# Substitutions in a minibinder against WalK

The target was the cell wall metabolism sensor histidine kinase WalK from Bacillota.

Target sequence: MVTFRLIEENDKYIIYWYFPEGKEECGHGVIIIDKQKEEISTTQLAPGDFSRVVSPDELNEMRNSVNNMRKVEGDPELTEEEWPSAKEEITIAFFADHAVSKILEGYNSGEILGNGMVAWY

Starting binder sequence: GEEERLNITKEELEIIKKQIRKKFKDPKIAEALIKYVTYKYEAEKAGYPSAFLEEDYSLVKEYFKDKEVRKQFRLILALIINLKIRIKRKIKQ

A model of the two together, with the target as the first chain:
């Protein structure tokens, strides 16, 4: 599980700290929404978090798996607008990405969450 | 509760299943984890199905005693969450 709390909101940014396993004593990571660019990022990985780089080939293999399922079921393939083909690698963060997902869900619904917790599977 | 929601699509579930099969060479572990994520998806989407057997749940909990099994499963889920974030960033207003 992961916890997070709002640190600051202003006209340009929304800043959160996040904590793997809720362990605030271990230190924090940082998640920032840039309101002008409408981008969210983990700008500082928390102590006890873990990251993995995913290649464009692996990302596109997953996209192809979706298209194969759609073809078998007679559904239209993914458009580039729905799911763009990957040209660059991405970095996932084991704990941060769950906090990012929850924060983004709130933001897209017009809510700036003051704090939260995510447990998964 | 909020802490239990996968919040995934049917297509994302299929990616997770393929990742589980690729990662877990023991078919008993792979099958148990696939049943588990399928149950979580169905319960979240349509309410709690009564079909998830106590035996299957106990088996998943037994496999999750292995730290490496938990780590690899969490990495698969983390990959899918990051994909959702990338897609949403492109479409979000």
């Amino acid at each position: 599980m992961v916890t997070f709390r709002l640190i600051e909101e202003n006209d340009k940014y929304i800043i959160y700290w996040y904590f793997p396993e809720g362990k605030e004593e271990c230190g924090h990571g940082v998640i920032i929404i840039d309101k002008q660019k409408e981008e969210i990022s983990t700008t500082q990985l928390a102590p006890g978090d873990f990251s993995r780089v995913v290649s464009p080939d692996e990302l596109n293999e997953m996209r192809n798996s979706v298209n194969n399922m759609r073809k078998v079921e007679g559904d239209p393939e993914l458009t580039e607008e729905e799911w763009p083909s990957a040209k660059e690698e991405i970095t996932i963060a084991f704990f941060a990405d769950h906090a990012v997902s929850k924060i983004l869900e709130g933001y897209n619904s017009g809510e700036i969450l003051g704090n939260g917790m995510v447990a998964w599977y | 509760g909020e802490e239990e929601r996968l919040n995934i699509t049917k297509e994302e579930l299929e990616i997770i299943k393929k990742q589980i099969r690729k990662k877990f060479k023991d078919p008993k572990i792979a099958e148990a984890l696939i049943k588990y994520v399928t149950y979580k998806y169905e319960a979240e989407k349509a309410g709690y199905p009564s079909a998830f057997l106590e035996e299957d749940y106990s088996l998943v909990k037994e496999y999750f005693k292995d730290k490496e099994v938990r780590k690899q499963f969490r990495l698969i889920l983390a990959l899918i969450i990051n994909l959702k974030i990338r897609i949403k960033r492109k479409i979000k207003q």

All structures and binding effects were predicted, not measured, and could be mistaken.

## 1. L79Y and L83D

Computed against the starting design, the first template, L79Y with L83D was strongly negative for binding. The binder's helix 4 leucines had covered target Val54, Leu59, Met62, Trp83 and Ile92. The candidate could not be placed reliably; added bulk, a buried charge or both may have disrupted this hydrophobic fit.

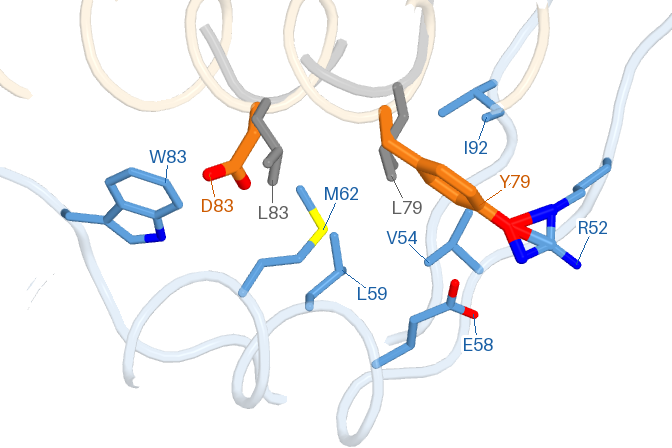
L79Y and L83D near target Met62, Trp83 and Ile92, with old side chains gray, new ones orange and target residues blue. Here and below, any dashes link polar atoms that lie close in one sampled model; the text counts only contacts that most of the models share.

## 2. K18R and K71L

For the K18R/K71L variant, predicted binding deteriorated. Binder Arg18 traded a hydrogen bond to target Ser65 for a salt bridge with Glu61, while binder Leu71 settled against target Phe50 and Phe94. These contacts did not readily explain the decline.

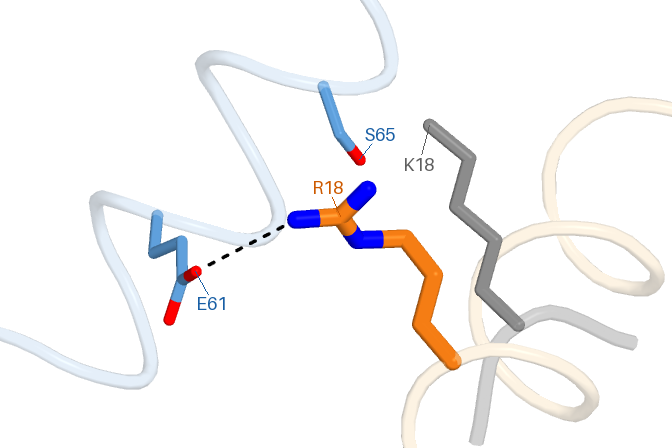
K18R beside target Glu61 and Ser65.

## 3. I15K and N82K

With I15K and N82K made, recognition of the target was expected to deteriorate sharply. Binder Ile15 had rested on target Met62, Val66 and Trp83, and binder Asn82 had hydrogen-bonded to target Asp97 and the Thr91 backbone. No dependable complex emerged. Burying lysine among hydrophobic residues was a plausible cause, although neither substitution was isolated.

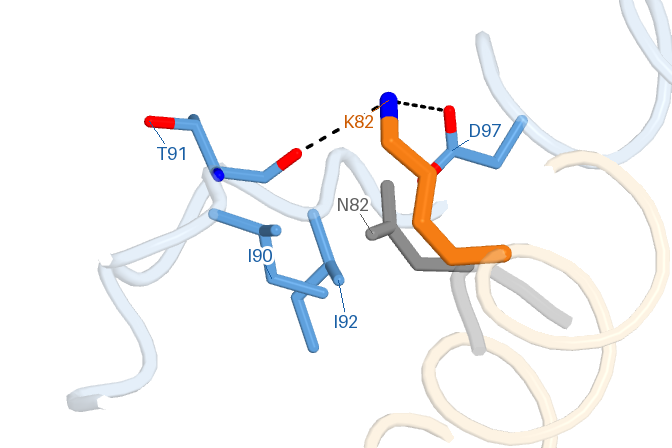
N82K beside target Thr91, Ile92 and Asp97.

## 4. E2Y, I15T and R74V

According to the prediction, E2Y, I15T and R74V made the binder worse at holding the target. Binder Val74 added contacts with target His98 and Trp120, and binder Tyr2 found no lasting partner. Binder Thr15 kept target Met62 but lost Val66 and Trp83, again suggesting that this position needed a substantial hydrophobic side chain.

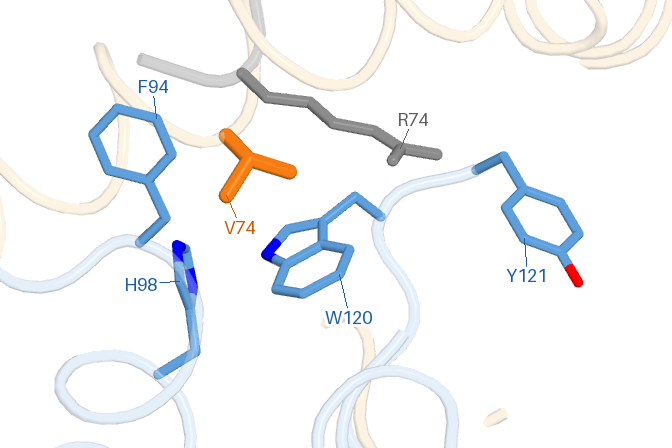
R74V near target Phe94, His98 and Trp120.

## 5. K18R, I91H and K92R

The K18R/I91H/K92R variant's modelled grip was about as tight as before, and the template was kept. Binder Arg18 touched target Ser65 without the former hydrogen bond, binder His91 remained unengaged, and binder Arg92 only grazed target Asn108. This tolerance of Arg18 hinted that K71L had contributed to the decline in candidate 2.

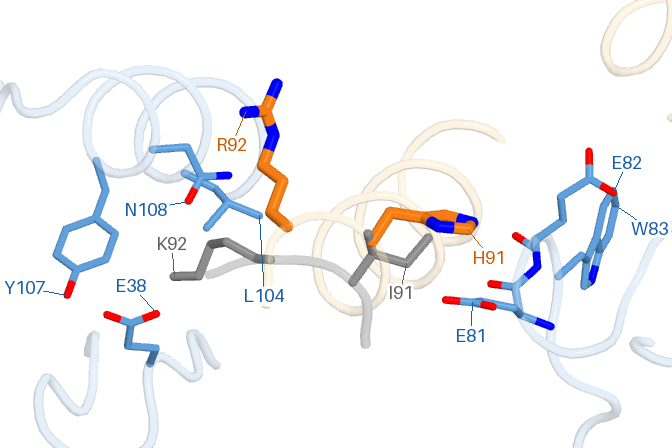
I91H and K92R near target Leu104, Tyr107 and Asn108.

## 6. K23N and A78T

Computed against the template, K23N with A78T was positive for binding. Binder Ala78 had scarcely reached the target, whereas threonine lay against target Phe94 and His98 and hydrogen-bonded to the latter. Binder Asn23 only brushed target Arg52. Better filling of the interface may have helped, but the substitutions were not separated. Both entered the template.

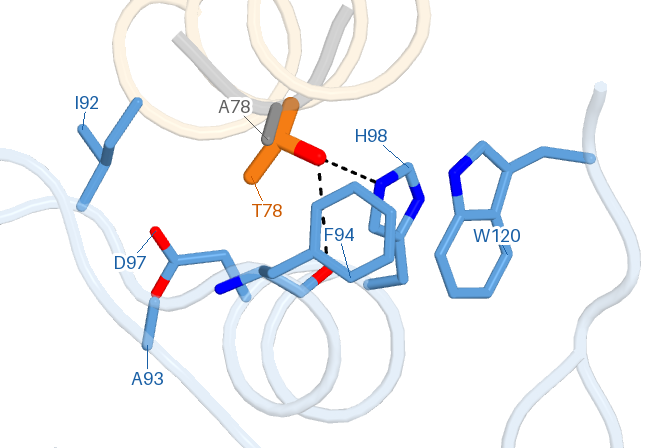
A78T among target Phe94, Asp97 and His98.

## 7. E14L, F73M and K90S

For the E14L/F73M/K90S variant, predicted binding persisted essentially unchanged. Binder Leu14 kept target Met69 and added Ser65, while F73M removed a contact with target Tyr121; binder position 90 stayed peripheral. Gain and loss may have cancelled, and none was adopted.

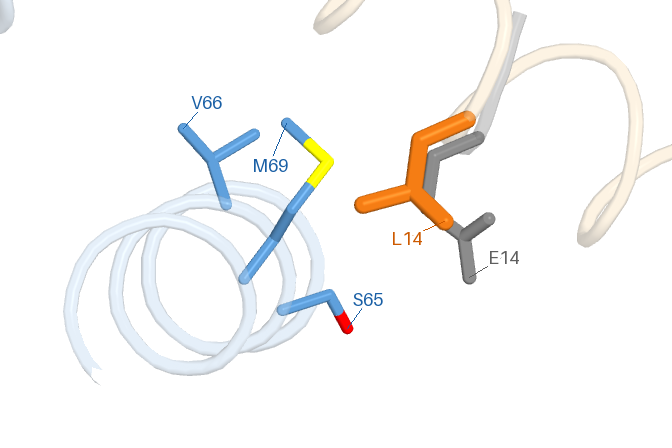
E14L beside target Ser65, Val66 and Met69.

## 8. R74Y and N82Y

With R74Y and N82Y introduced, recognition was expected to improve. Binder Tyr74 lay against target Phe50 and Phe94, and binder Tyr82 against target Ile90 and Ile92. Covering these nonpolar surfaces with aromatic rings apparently outweighed the lost hydrogen bonds to target Asp97 and the Tyr121 backbone. This candidate became the template.

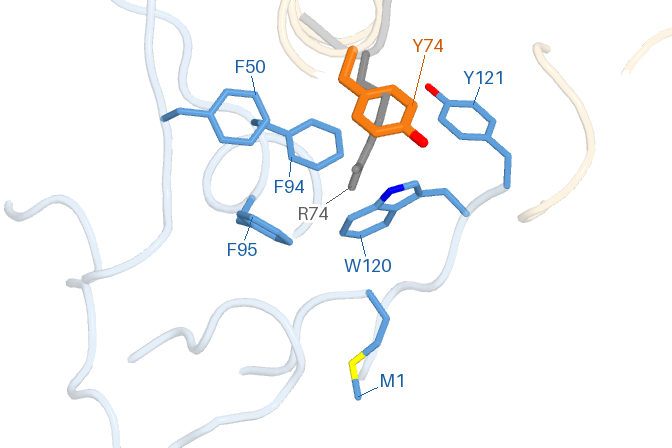
R74Y near target Phe50, Phe94 and Tyr121.

## 9. E3R, E11Q and I91L

According to the prediction, E3R, E11Q and I91L weakened the binder's hold. Neutral Gln11 in the binder lost the salt bridge to target Arg70, and neighbouring binder Lys10 lost its own to target Glu73. Binder Leu91 no longer reached target Ile40, while binder position 3 remained marginal. Weaker charge pairing along helix 1 may have contributed.

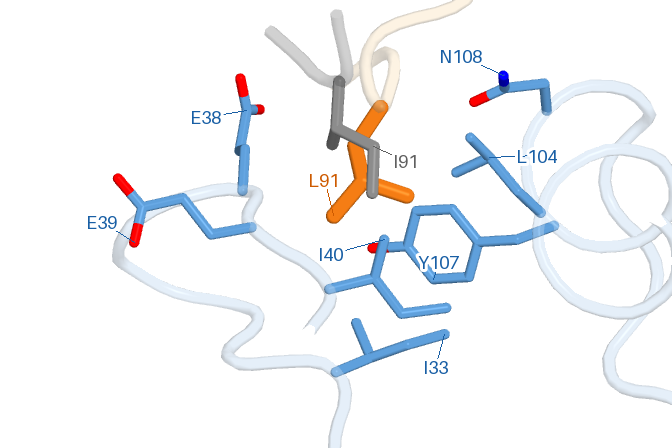
I91L near target Ile40, Leu104 and Tyr107.

## 10. V69I, I81N and L83I

The V69I/I81N/L83I variant's modelled grip was tighter than before. Binder Ile83 reached target Leu59, Met62 and Trp83, where the template's leucine had met only Trp83. Binder Asn81 exchanged contact with target His98 for a hydrogen bond to Ser101, and binder Ile69 made no stable contact. Fuller packing and the polar bond may both have helped. All three were carried forward.

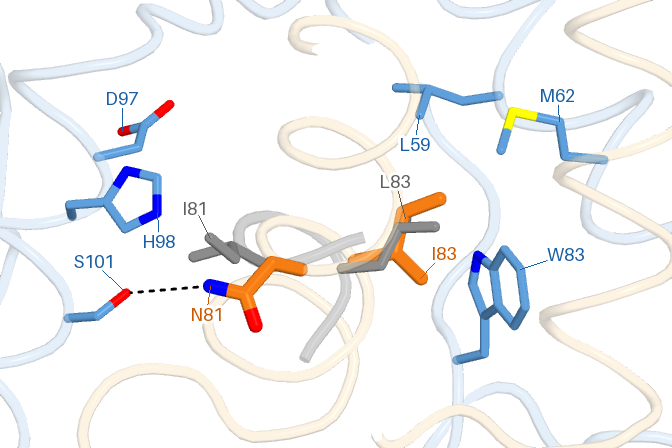
L83I and I81N with target Leu59, Met62, Trp83 and Ser101.

## 11. Q19E, K71R and K90Y

Computed against the template, Q19E/K71R/K90Y was roughly flat for binding and was not retained. Binder Glu19 formed a salt bridge with target Arg52 but sat near the like-charged Glu58, formerly a hydrogen-bond partner, perhaps offsetting the gain. Binder Arg71 stayed on target Phe50, and binder Tyr90 reached target Asn108.

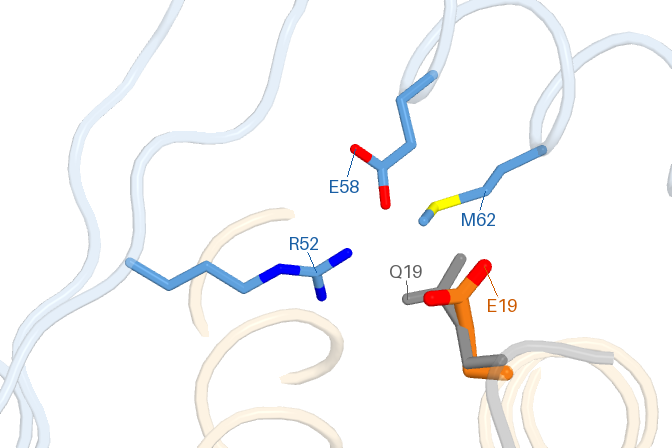
Q19E beside target Arg52, Glu58 and Met62.

## 12. E3V and R86Y

For the E3V/R86Y variant, predicted binding deteriorated severely. Binder Arg86 had paired with target Asp97, hydrogen-bonded to the Ile40 backbone and leaned on Ile40 and Val100. Tyrosine preserved only the Ile40 packing. Because binder position 3 hardly met the target, losing the arginine's polar network was the likelier, though unisolated, cause.

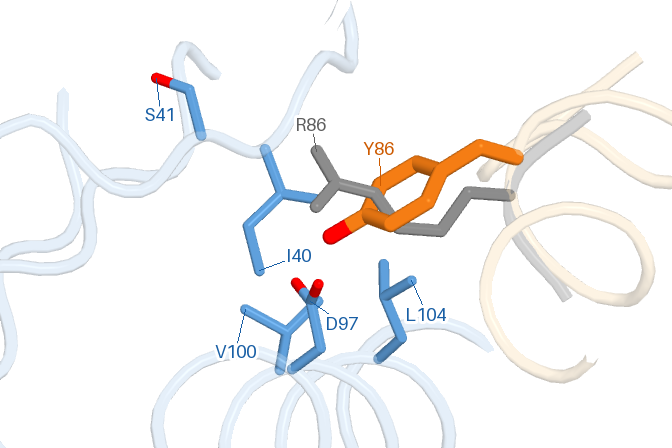
R86Y near target Ile40, Asp97 and Val100.

## 13. K18E and Y82N

With K18E and Y82N made, recognition was expected to deteriorate. Binder Glu18 still hydrogen-bonded to target Ser65. Binder Asn82 regained its bond to target Asp97 but gave up Ile90, suggesting that aromatic coverage mattered more, although the charge reversal at position 18 could also have been costly.

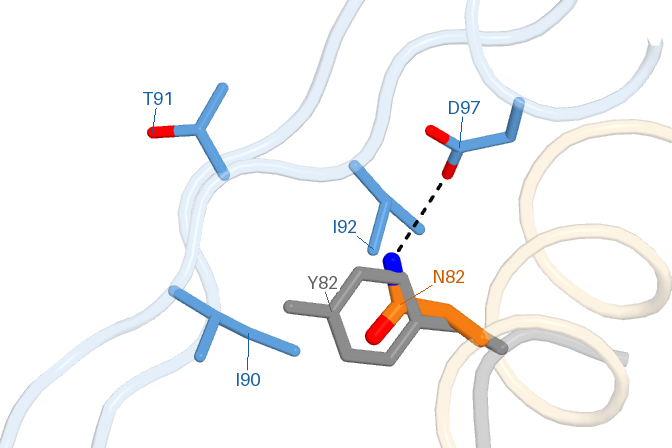
Y82N beside target Ile90, Ile92 and Asp97.

## 14. A32K, L75K and I83L

According to the prediction, A32K, L75K and I83L made the binder much worse at holding the target. Binder Leu75 had nestled among target Phe50, Ser51, Arg52 and Ile92; lysine met only Phe94, plausibly because its charge suited neither nonpolar neighbours nor arginine. Binder Leu83 lost target Leu59, and binder Lys32 had no persistent contact.

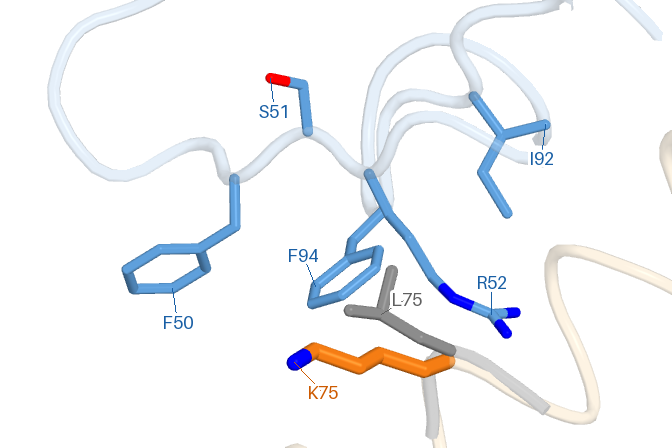
L75K near target Phe50, Arg52, Ile92 and Phe94.

## 15. Y74R and Y82N

The Y74R/Y82N variant's modelled grip was looser than before. Reverting both binder tyrosines restored hydrogen bonds to target Asp97 and the Tyr121 backbone but sacrificed their packing against Phe50 and Ile90. As in candidate 8, the aromatic pair appeared more valuable than those bonds.

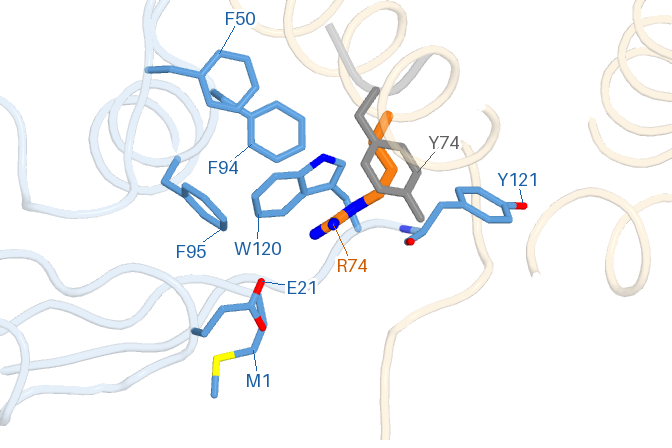
Y74R near target Phe50, Phe94, Trp120 and Tyr121.

## 16. Q19V, N23Y and L75V

Computed against the template, Q19V/N23Y/L75V was strongly negative for binding. The hydrogen bond to target Glu58 passed from binder position 19 to Tyr23. Binder Val75, like lysine earlier, touched only target Phe94, and binder Tyr74 again lost target Phe50. Hydrophobicity without leucine's reach seemed insufficient, although the other substitutions may have contributed.

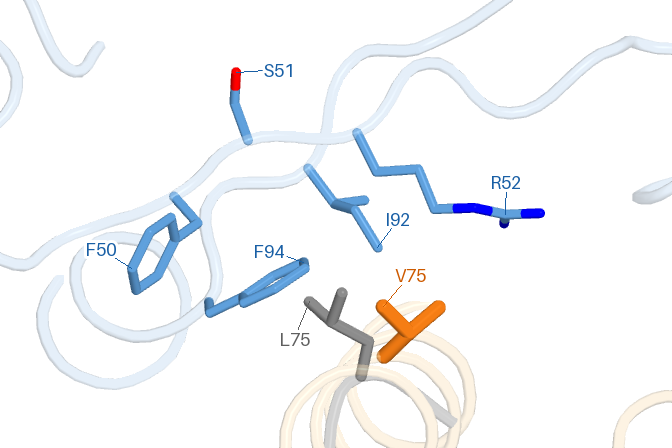
L75V near target Phe50, Arg52, Ile92 and Phe94.

## Final design and target preferences

Candidate 10 was the best overall, with predicted binding far better than that of the starting design. It carried K23N, V69I, R74Y, A78T, I81N, N82Y and L83I.

Final binder sequence: GEEERLNITKEELEIIKKQIRKNFKDPKIAEALIKYVTYKYEAEKAGYPSAFLEEDYSLVKEYFKDKEIRKQFYLILTLINYIKIRIKRKIKQ

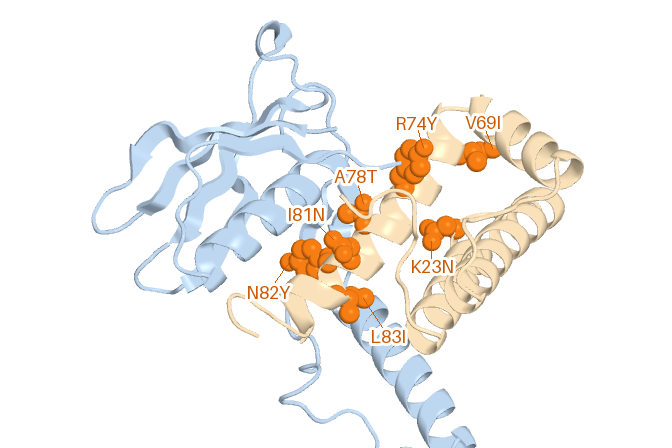
The final complex, with the target pale blue, the binder pale orange and substituted side chains as orange spheres.

The predictions favored a hydrophobic core, with binder Ile15, Leu79 and Ile83 covering the patch around target Met62, and binder Leu75 reaching target Phe50 and Ile92. They preferred tyrosines together at binder positions 74 and 82, while small polar residues at 78 and 81 accompanied gains. Around this core they favored complementary charges: binder Arg86 with target Asp97, and binder Lys10 and Glu11 with target Glu73 and Arg70, respectively.

Candidates that put charge into the core, shortened binder residues 15 or 75, or removed binder Arg86 or Glu11 were all predicted to bind worse. These were the changes to avoid, though each was tried only alongside other substitutions.